A histidine in one of the target's loops is the landmark of this site, with helix 1 of the binder on one side of it and helix 3 on the other. The target is a cupin domain-containing protein from Hydrogenothermaceae, and the binder is a 63-residue minibinder.

Target sequence: MALKIYPVSEKFSSEKPISEKLIATDNMVVVHFYLKKGQKIPLHASKSDVFVTVLRGKGKFFYGSEEQYELLEIEDSLYYYPEEPHGFEAEEDMIVQAVIAPNPQKKIEL

Starting binder: MSKEEWKELLEETERAYKVANEAVAEAKETGDIEAGMERFLELMPGIDKDLLIFIFWFVADLQ

Structure prediction before any mutation:
Amino acid sequence: MALKIYPVSEKFSSEKPISEKLIATDNMVVVHFYLKKGQKIPLHASKSDVFVTVLRGKGKFFYGSEEQYELLEIEDSLYYYPEEPHGFEAEEDMIVQAVIAPNPQKKIEL
Amino acid sequence: MSKEEWKELLEETERAYKVANEAVAEAKETGDIEAGMERFLELMPGIDKDLLIFIFWFVADLQ
């Protein structure tokens, strides 16, 4: 049965980026990241597909290294390939929706 | 970054997830999340602390 999701608005912290998992199953995670200007999700990698969309603000979206990035703003999306290093830094207060499949927290052995 | 460096980052991130799953579960049971994060960092020497802190909080945010 379908589930309507109500994310918490304006879940920013002055101390660190905030993540809010809207859905987390073995097969996927849908998460909102809340970054105040200047906050960063550092480079990391997984075997998952990652699809990100900017819901508010704008930022640098790193791929492969911090020296390679796309600048994304509201309604822009980016796909990260499996195993590709990725992260992002807020150029203004930013909300990012990420869809991650499969769930990188779960055991990677299938 | 080189392909070798990509592989190393992938392996570090995967290890961080596995250790964080256990460390976060223990921290939630004791109720001291800050102590749990410090223990997690101590278990993962040689890995970038900013990466470890991100993974810990990402894991700690429950569904």
């Amino acid at each position: 049965m379908a589930l309507k999701i109500y994310p918490v608005s304006e879940k920013f912290s002055s101390e660190k980026p905030i993540s809010e998992k809207l859905i987390a199953t073995d097969n996927m995670v849908v998460v909102h990241f809340y970054l105040k200007k200047g906050q960063k999700i550092p480079l990391h990698a997984s075997k998952s597909d990652v699809f990100v969309t900017v819901l508010r603000g704008k930022g640098k979206f790193f791929y492969g290294s911090e020296e390679q990035y796309e600048l994304l703003e509201i309604e822009d999306s980016l796909y990260y390939y499996p195993e590709e290093p990725h992260g992002f830094e807020a150029e203004e207060d930013m909300i990012v929706q990420a869809v991650i499949a499969p769930n990188p927290q779960k055991k990677i052995e299938l | 970054m080189s392909k070798e460096e990509w592989k190393e980052l992938l392996e570090e991130t995967e290890r961080a997830y596995k250790v964080a799953n256990e460390a976060v579960a223990e921290a939630k049971e004791t109720g001291d999340i800050e102590a749990g994060m410090e223990r997690f960092l101590e278990l993962m020497p040689g890995i970038d602390k900013d990466l470890l802190i991100f993974i810990f909080w990402f894991v700690a945010d429950l569904q």

Nothing here is measured: the structures are computed, and every effect rests on how a structure prediction model scores the interface.

That histidine is the target's His44. Binder helix 1 follows the target's loop from Leu43 to Lys47 and also reaches Pro85 and Gln105. Helix 3 covers the target's Phe33, Ile41 and Pro42. Each mutant is compared with the parent sequence, meaning the best design so far, and its swaps, all in the binder, are kept only if it ranks better.

What does T13F+Y17F, a pair of swaps in helix 1, do to the starting design?

Prediction: The mutant ranks worse. Binder Thr13 hydrogen-bonds to the backbone of target Ala45, whereas phenylalanine lies against target His44, Ala45 and Ser46 without that bond. Binder Phe17 keeps the tyrosine's contacts with target Pro104 and Gln105. The lost bond is a plausible cost, though this mutant alone cannot separate the swaps.

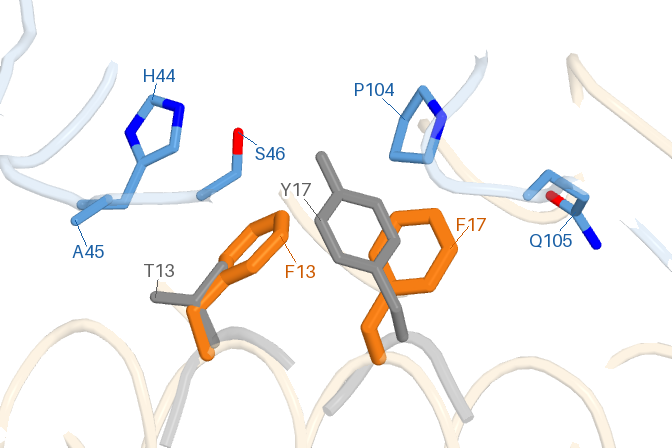
T13F+Y17F beside target His44, Ala45, Ser46, Pro104 and Gln105, with old side chains gray, new ones orange and target residues blue. The close-ups each come from a single predicted structure, whose polar contacts are dashed; the text goes by what most predictions agree on, which may be fewer bonds.

How does Y17N+W57T fare, with a small polar residue replacing an aromatic in each contacting helix?

Prediction: It is far inferior by the score. In the parent, binder Tyr17 rests on target Pro104 and Gln105, and binder Trp57 on target Lys16. The mutant cannot be placed reliably on the target, so there are no new contacts to interpret.

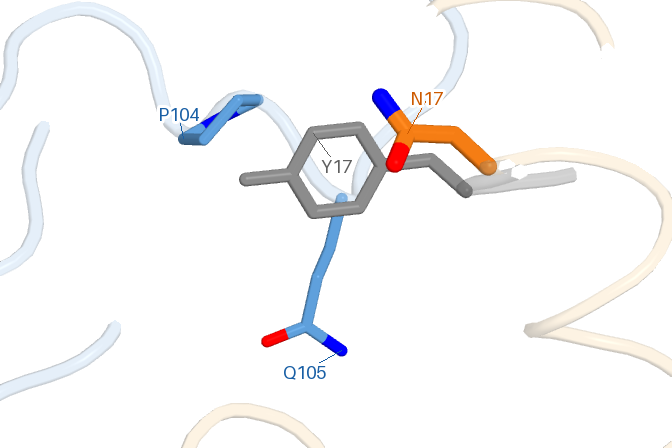
Y17N near target Pro104 and Gln105, with the mutant laid onto the parent's pose.

What follows from W6R+T13A in helix 1?

Prediction: The pair is computed to be strongly unfavorable. Binder Trp6 covers target Gly64, Glu84 and Pro85 and hydrogen-bonds to the Gly64 backbone. Arginine keeps Pro85 and forms a salt bridge with Glu84, but leaves Gly64. Binder Ala13, lacking a hydroxyl, only grazes target Ala45. Either loss could outweigh the new charge pair.

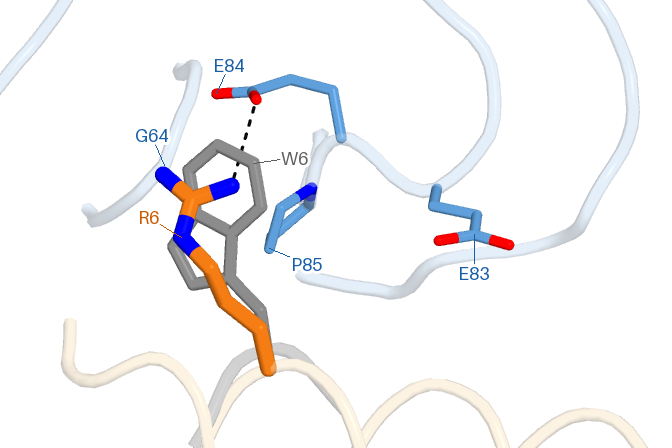
W6R beside target Gly64, Glu83, Glu84 and Pro85.

What happens with N21Y, farther along helix 1?

Prediction: This swap ranks worse. Binder Asn21 hydrogen-bonds to both the side chain and the backbone of target Gln105, while tyrosine makes only faint contact with it. A compact amide seems better shaped for this polar partner than a long ring.

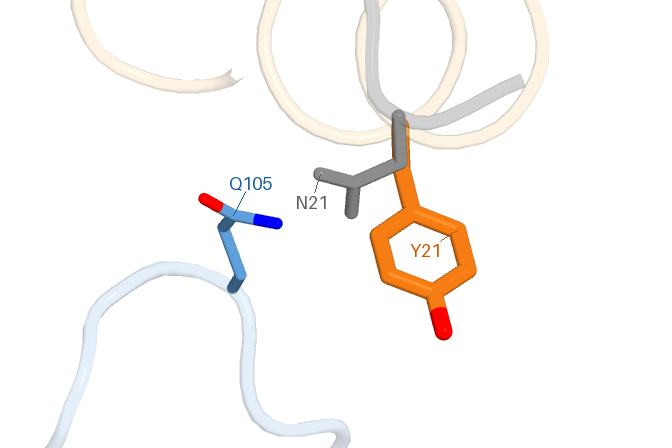
N21Y next to target Gln105.

How does L9E+D50E compare, with glutamate entering both helices?

Prediction: By the score, it is much inferior. Binder Leu9 nestles among target Leu43, His44, Ala45 and Pro85, and glutamate retains only His44 and Pro85. Binder Asp50 sits against target Pro42, whereas Glu50 just brushes Lys40 and Pro42. A charge in a largely nonpolar niche is probably costly, but neither swap is isolated.

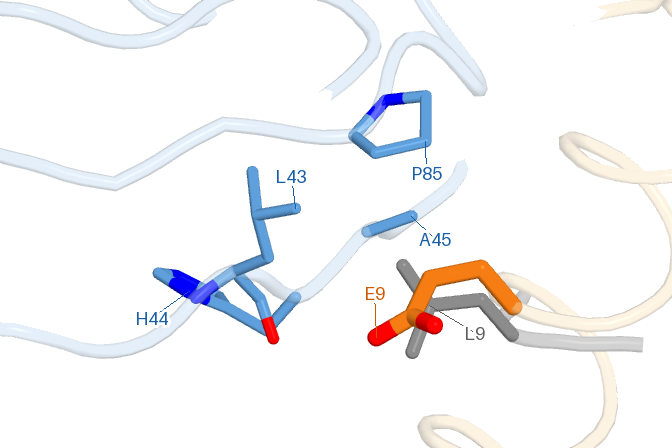
L9E among target Leu43, His44, Ala45 and Pro85.

What does Y17F do on its own?

Prediction: The mutant ranks better and becomes the parent sequence. Without the hydroxyl, the binder's ring stays on target Gln105 and leaves Pro104. In helix 3, binder Asp61 gains a salt bridge to target Lys16 and a hydrogen bond to the Ser19 backbone, while binder Trp6, Asn21 and Phe58 lose backbone hydrogen bonds. The local contacts do not explain the gain, but the result points to T13F as the liability in the earlier pair.

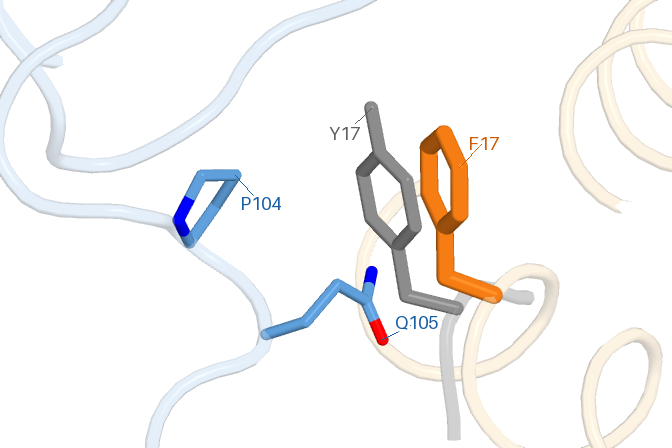
Y17F beside target Pro104 and Gln105.

What is the effect of T13R, facing the target's histidine loop?

Prediction: It is computed to be highly unfavorable. Binder Arg13 still hydrogen-bonds to the backbone of target Ala45 and adds contact with His44 and Ser46. However, binder Leu9 loses target His44, and binder Met1 loses target Ser65 and Pro85. The long side chain may unseat the start of the helix, so the hydrogen bond alone is not enough.

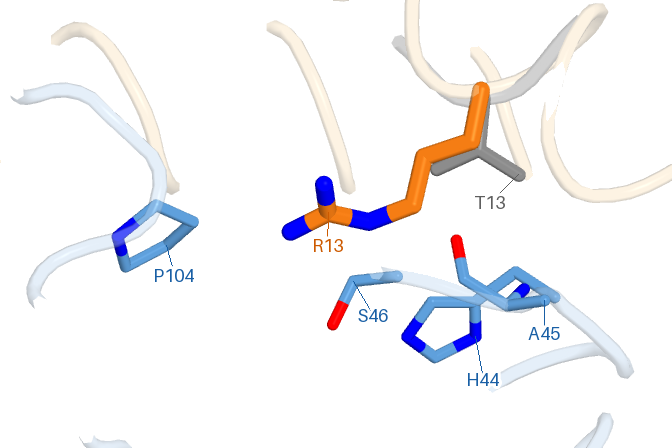
T13R with target His44, Ala45, Ser46 and Pro104.

How does L9Y, one helical turn earlier, change the ranking?

Prediction: The mutant ranks worse. In this parent, binder Leu9 touches target Leu43, His44 and Pro85. Tyrosine gives up His44, and binder Met1 slips off Pro85. The rigid ring probably fits the niche less well than a branched aliphatic chain.

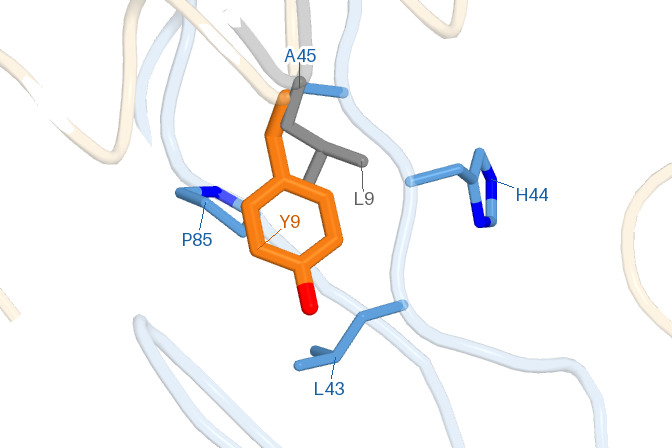
L9Y among target Leu43, His44, Ala45 and Pro85.

What comes of F58Y, where helix 3 meets the target's strands?

Prediction: The swap is computed to be favorable and joins Phe17 in the parent sequence. Binder Phe58 lies on target Ser19, Val31 and Phe33; tyrosine keeps Ser19 and Phe33 but not Val31. A hydroxyl could suit this partly polar patch, yet no new hydrogen bond appears, so the cause is uncertain.

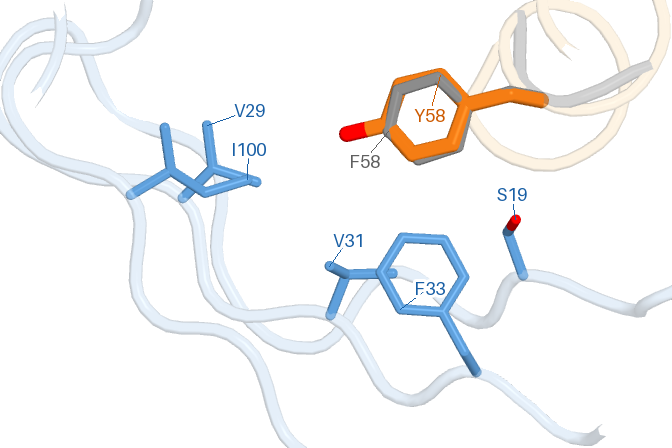
F58Y with target Ser19, Val29, Val31, Phe33 and Ile100.

Where does F54M+Y58F, on neighboring turns of helix 3, stand?

Prediction: It ranks far worse. Binder Phe54 spans target Phe33, Ile41, Pro42 and His44, while methionine reaches only Ile41 and His44. Binder Phe58 regains target Val31 but leaves Ser19, as do binder Asp61 and Leu62. The mutant both undoes a favorable swap and removes a ring, and either may contribute.

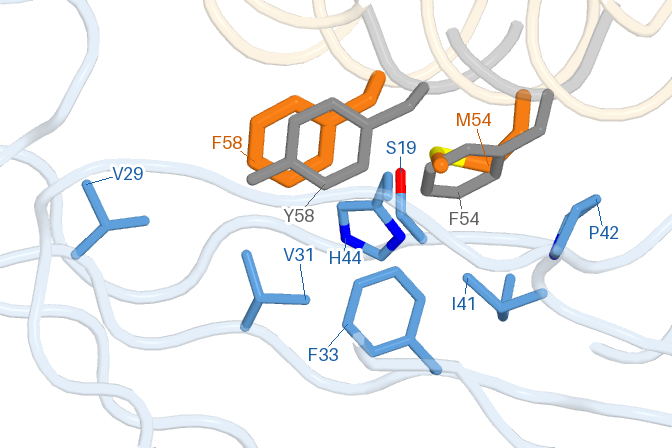
F54M+Y58F with target Ser19, Val31, Phe33, Ile41, Pro42 and His44.

What if N21Q lengthens the amide in helix 1 by a methylene?

Prediction: The mutant is inferior by the score. Binder Gln21 hydrogen-bonds to target Gln105 as asparagine does, but binder Phe54 loses target Pro42 and binder Asp61 loses target Ser19. Keeping the bond with a longer side chain may require the binder to sit slightly differently.

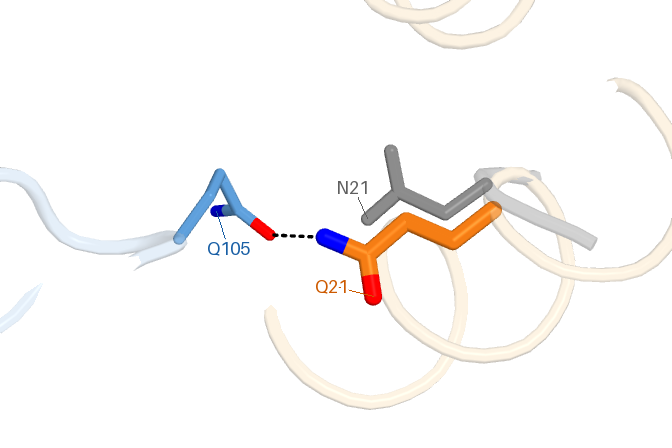
N21Q next to target Gln105.

How does L9F fare beside the histidine loop?

Prediction: This mutant ranks much worse. Binder Phe9 keeps the leucine's contacts with target Leu43, His44 and Pro85 and adds Ala45, but binder Thr13 loses its hydrogen bond to the Ala45 backbone. As with tyrosine, a ring here seems to disturb its neighbors.

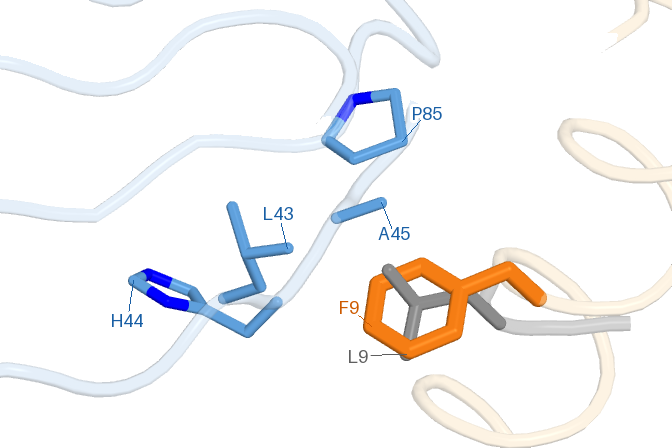
L9F among target Leu43, His44, Ala45 and Pro85.

What does W6F do near the start of helix 1?

Prediction: The change is computed to be unfavorable. Binder Phe6 remains on target Gly64 and Pro85 but lacks the tryptophan's contact with Glu84, and binder Met1 loses target Ser65. The broader indole probably covers these loops more fully.

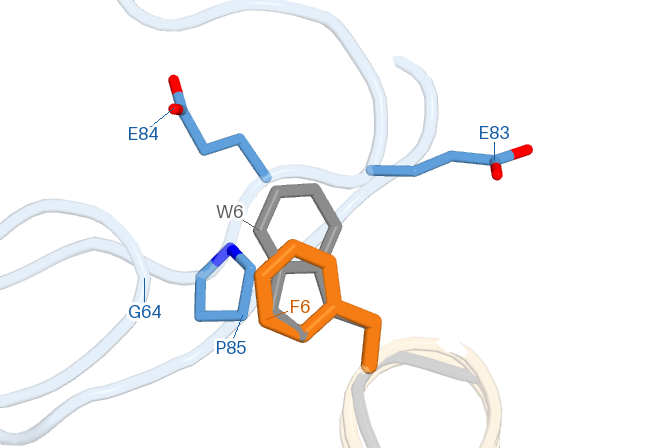
W6F beside target Gly64, Glu83, Glu84 and Pro85.

What about F54Y, which adds a hydroxyl in helix 3?

Prediction: The score is essentially unchanged, and the parent sequence stays. Binder Tyr54 holds target Phe33, Ile41 and Pro42, though it no longer touches His44. The ring apparently does the work, with no net gain from the hydroxyl.

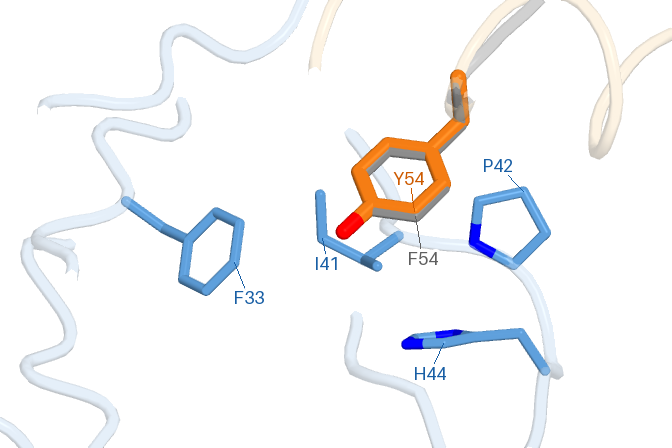
F54Y with target Phe33, Ile41, Pro42 and His44.

How does F54M behave alone?

Prediction: It is far inferior by the score. Binder Met54 keeps target Ile41 and His44 but loses Phe33 and Pro42. The pose shifts, and binder Tyr58 comes away from target Ser19 and Phe33. This swap suffices for a large drop, suggesting that helix 3 needs a flat ring here and that a flexible hydrophobic chain is no substitute.

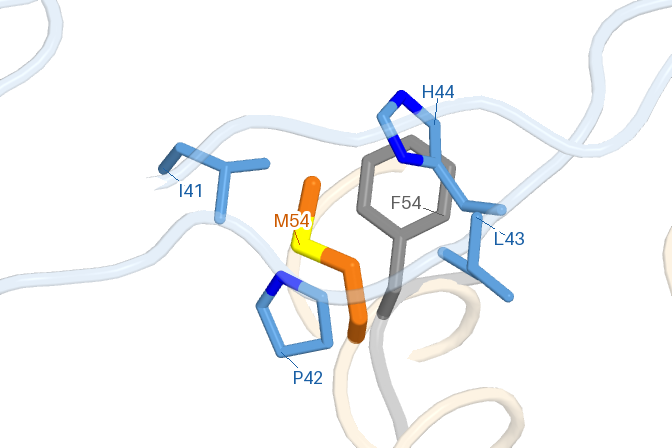
F54M near target Ile41, Pro42, Leu43 and His44, with the old binder laid onto the new pose.

What happens when F17Y returns the hydroxyl to helix 1, now with Tyr58 present?

Prediction: The mutant ranks worse. Either ring rests on target Gln105. Binder Trp6 recovers its hydrogen bond to the target Gly64 backbone, while binder Leu62 loses target Ser19. Phenylalanine is thus preferred in both backgrounds, for reasons the contacts leave unclear.

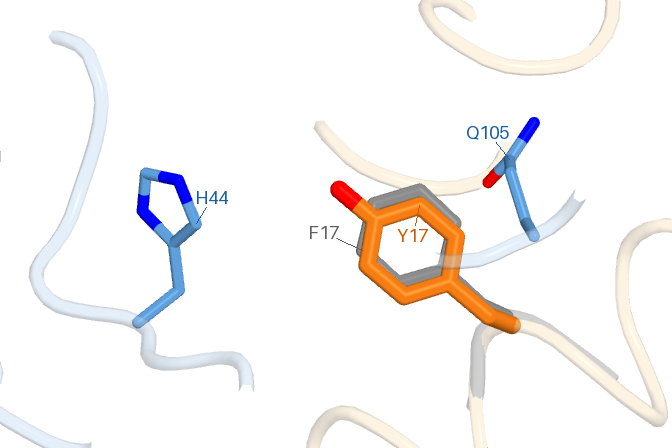
F17Y with target His44 and Gln105.

How does L9M+Y58K, with one swap in each contacting helix, compare?

Prediction: The combination is computed to be strongly unfavorable. Binder Met9 matches the leucine's contacts with target Leu43, His44 and Pro85. Binder Lys58 keeps target Phe33 but loses Ser19; binder Phe54 also leaves Phe33, and binder Phe17 leaves target Gln105. Trading a ring for a charge beside Phe33 looks the likelier cause, though the swaps are not separated.

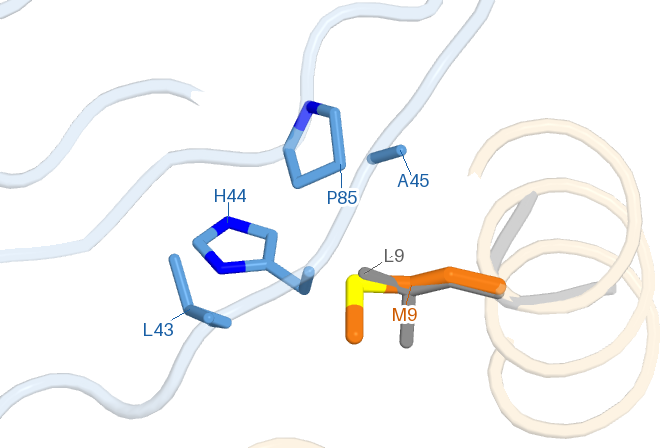
L9M among target Leu43, His44, Ala45 and Pro85.

What results from F54W+W57D in helix 3?

Prediction: The mutant is superior by the score and becomes the parent sequence. Binder Trp54 keeps the phenylalanine's contacts with target Phe33, Ile41, Pro42 and His44. Binder Asp57 touches target Lys16, as the tryptophan does, and adds a salt bridge to it, while binder Leu51 gains target Pro42. A broader ring and a complementary charge both make chemical sense, but neither can be credited alone.

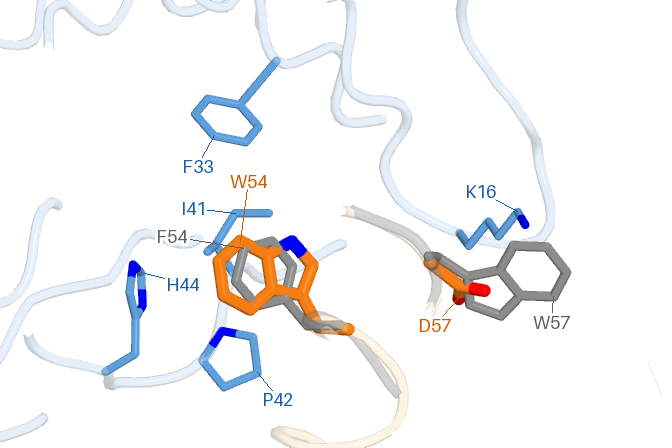
F54W+W57D with target Lys16, Phe33, Ile41, Pro42 and His44.

The best design overall carries Y17F+F54W+W57D+F58Y. It ranks far better than the start, and its interface is predicted with confidence.

Final binder: MSKEEWKELLEETERAFKVANEAVAEAKETGDIEAGMERFLELMPGIDKDLLIWIFDYVADLQ

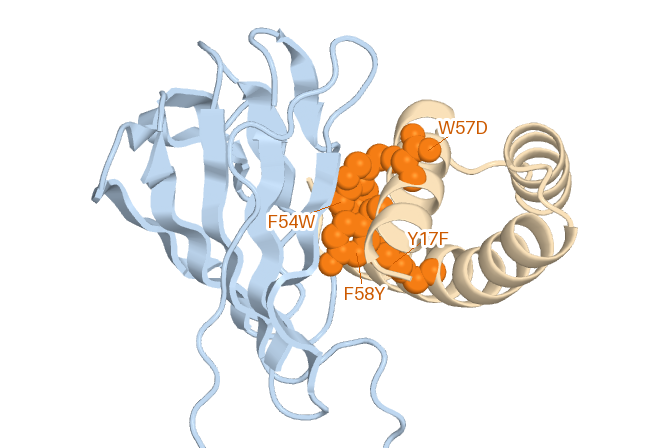
The final complex, with the target pale blue, the binder pale orange and the side chains that differ from the start as orange spheres.

The predictions favor a close fit along helix 1: the binder's broad Trp6 over target Gly64, Glu84 and Pro85, an aliphatic Leu9 beside target Leu43 and His44, and a small Thr13 hydrogen-bonded to the target's Ala45 backbone. Near target Gln105, they prefer phenylalanine to tyrosine at binder position 17 and the short amide of asparagine at 21. Binder Leu10 and the salt bridge from binder Glu14 to target Lys47 also feature in the final interface, but remain untested.

On helix 3, the predictions favor an aromatic ring at binder position 54, over target Phe33, Ile41 and Pro42, and tyrosine at 58, by target Ser19 and Phe33. Aspartate at 57, facing target Lys16, is favored together with Trp54. They argue against rings at binder position 9, bulk at 13, longer side chains at 21 and methionine at 54, and more tentatively against charges at 6, 9 and 58.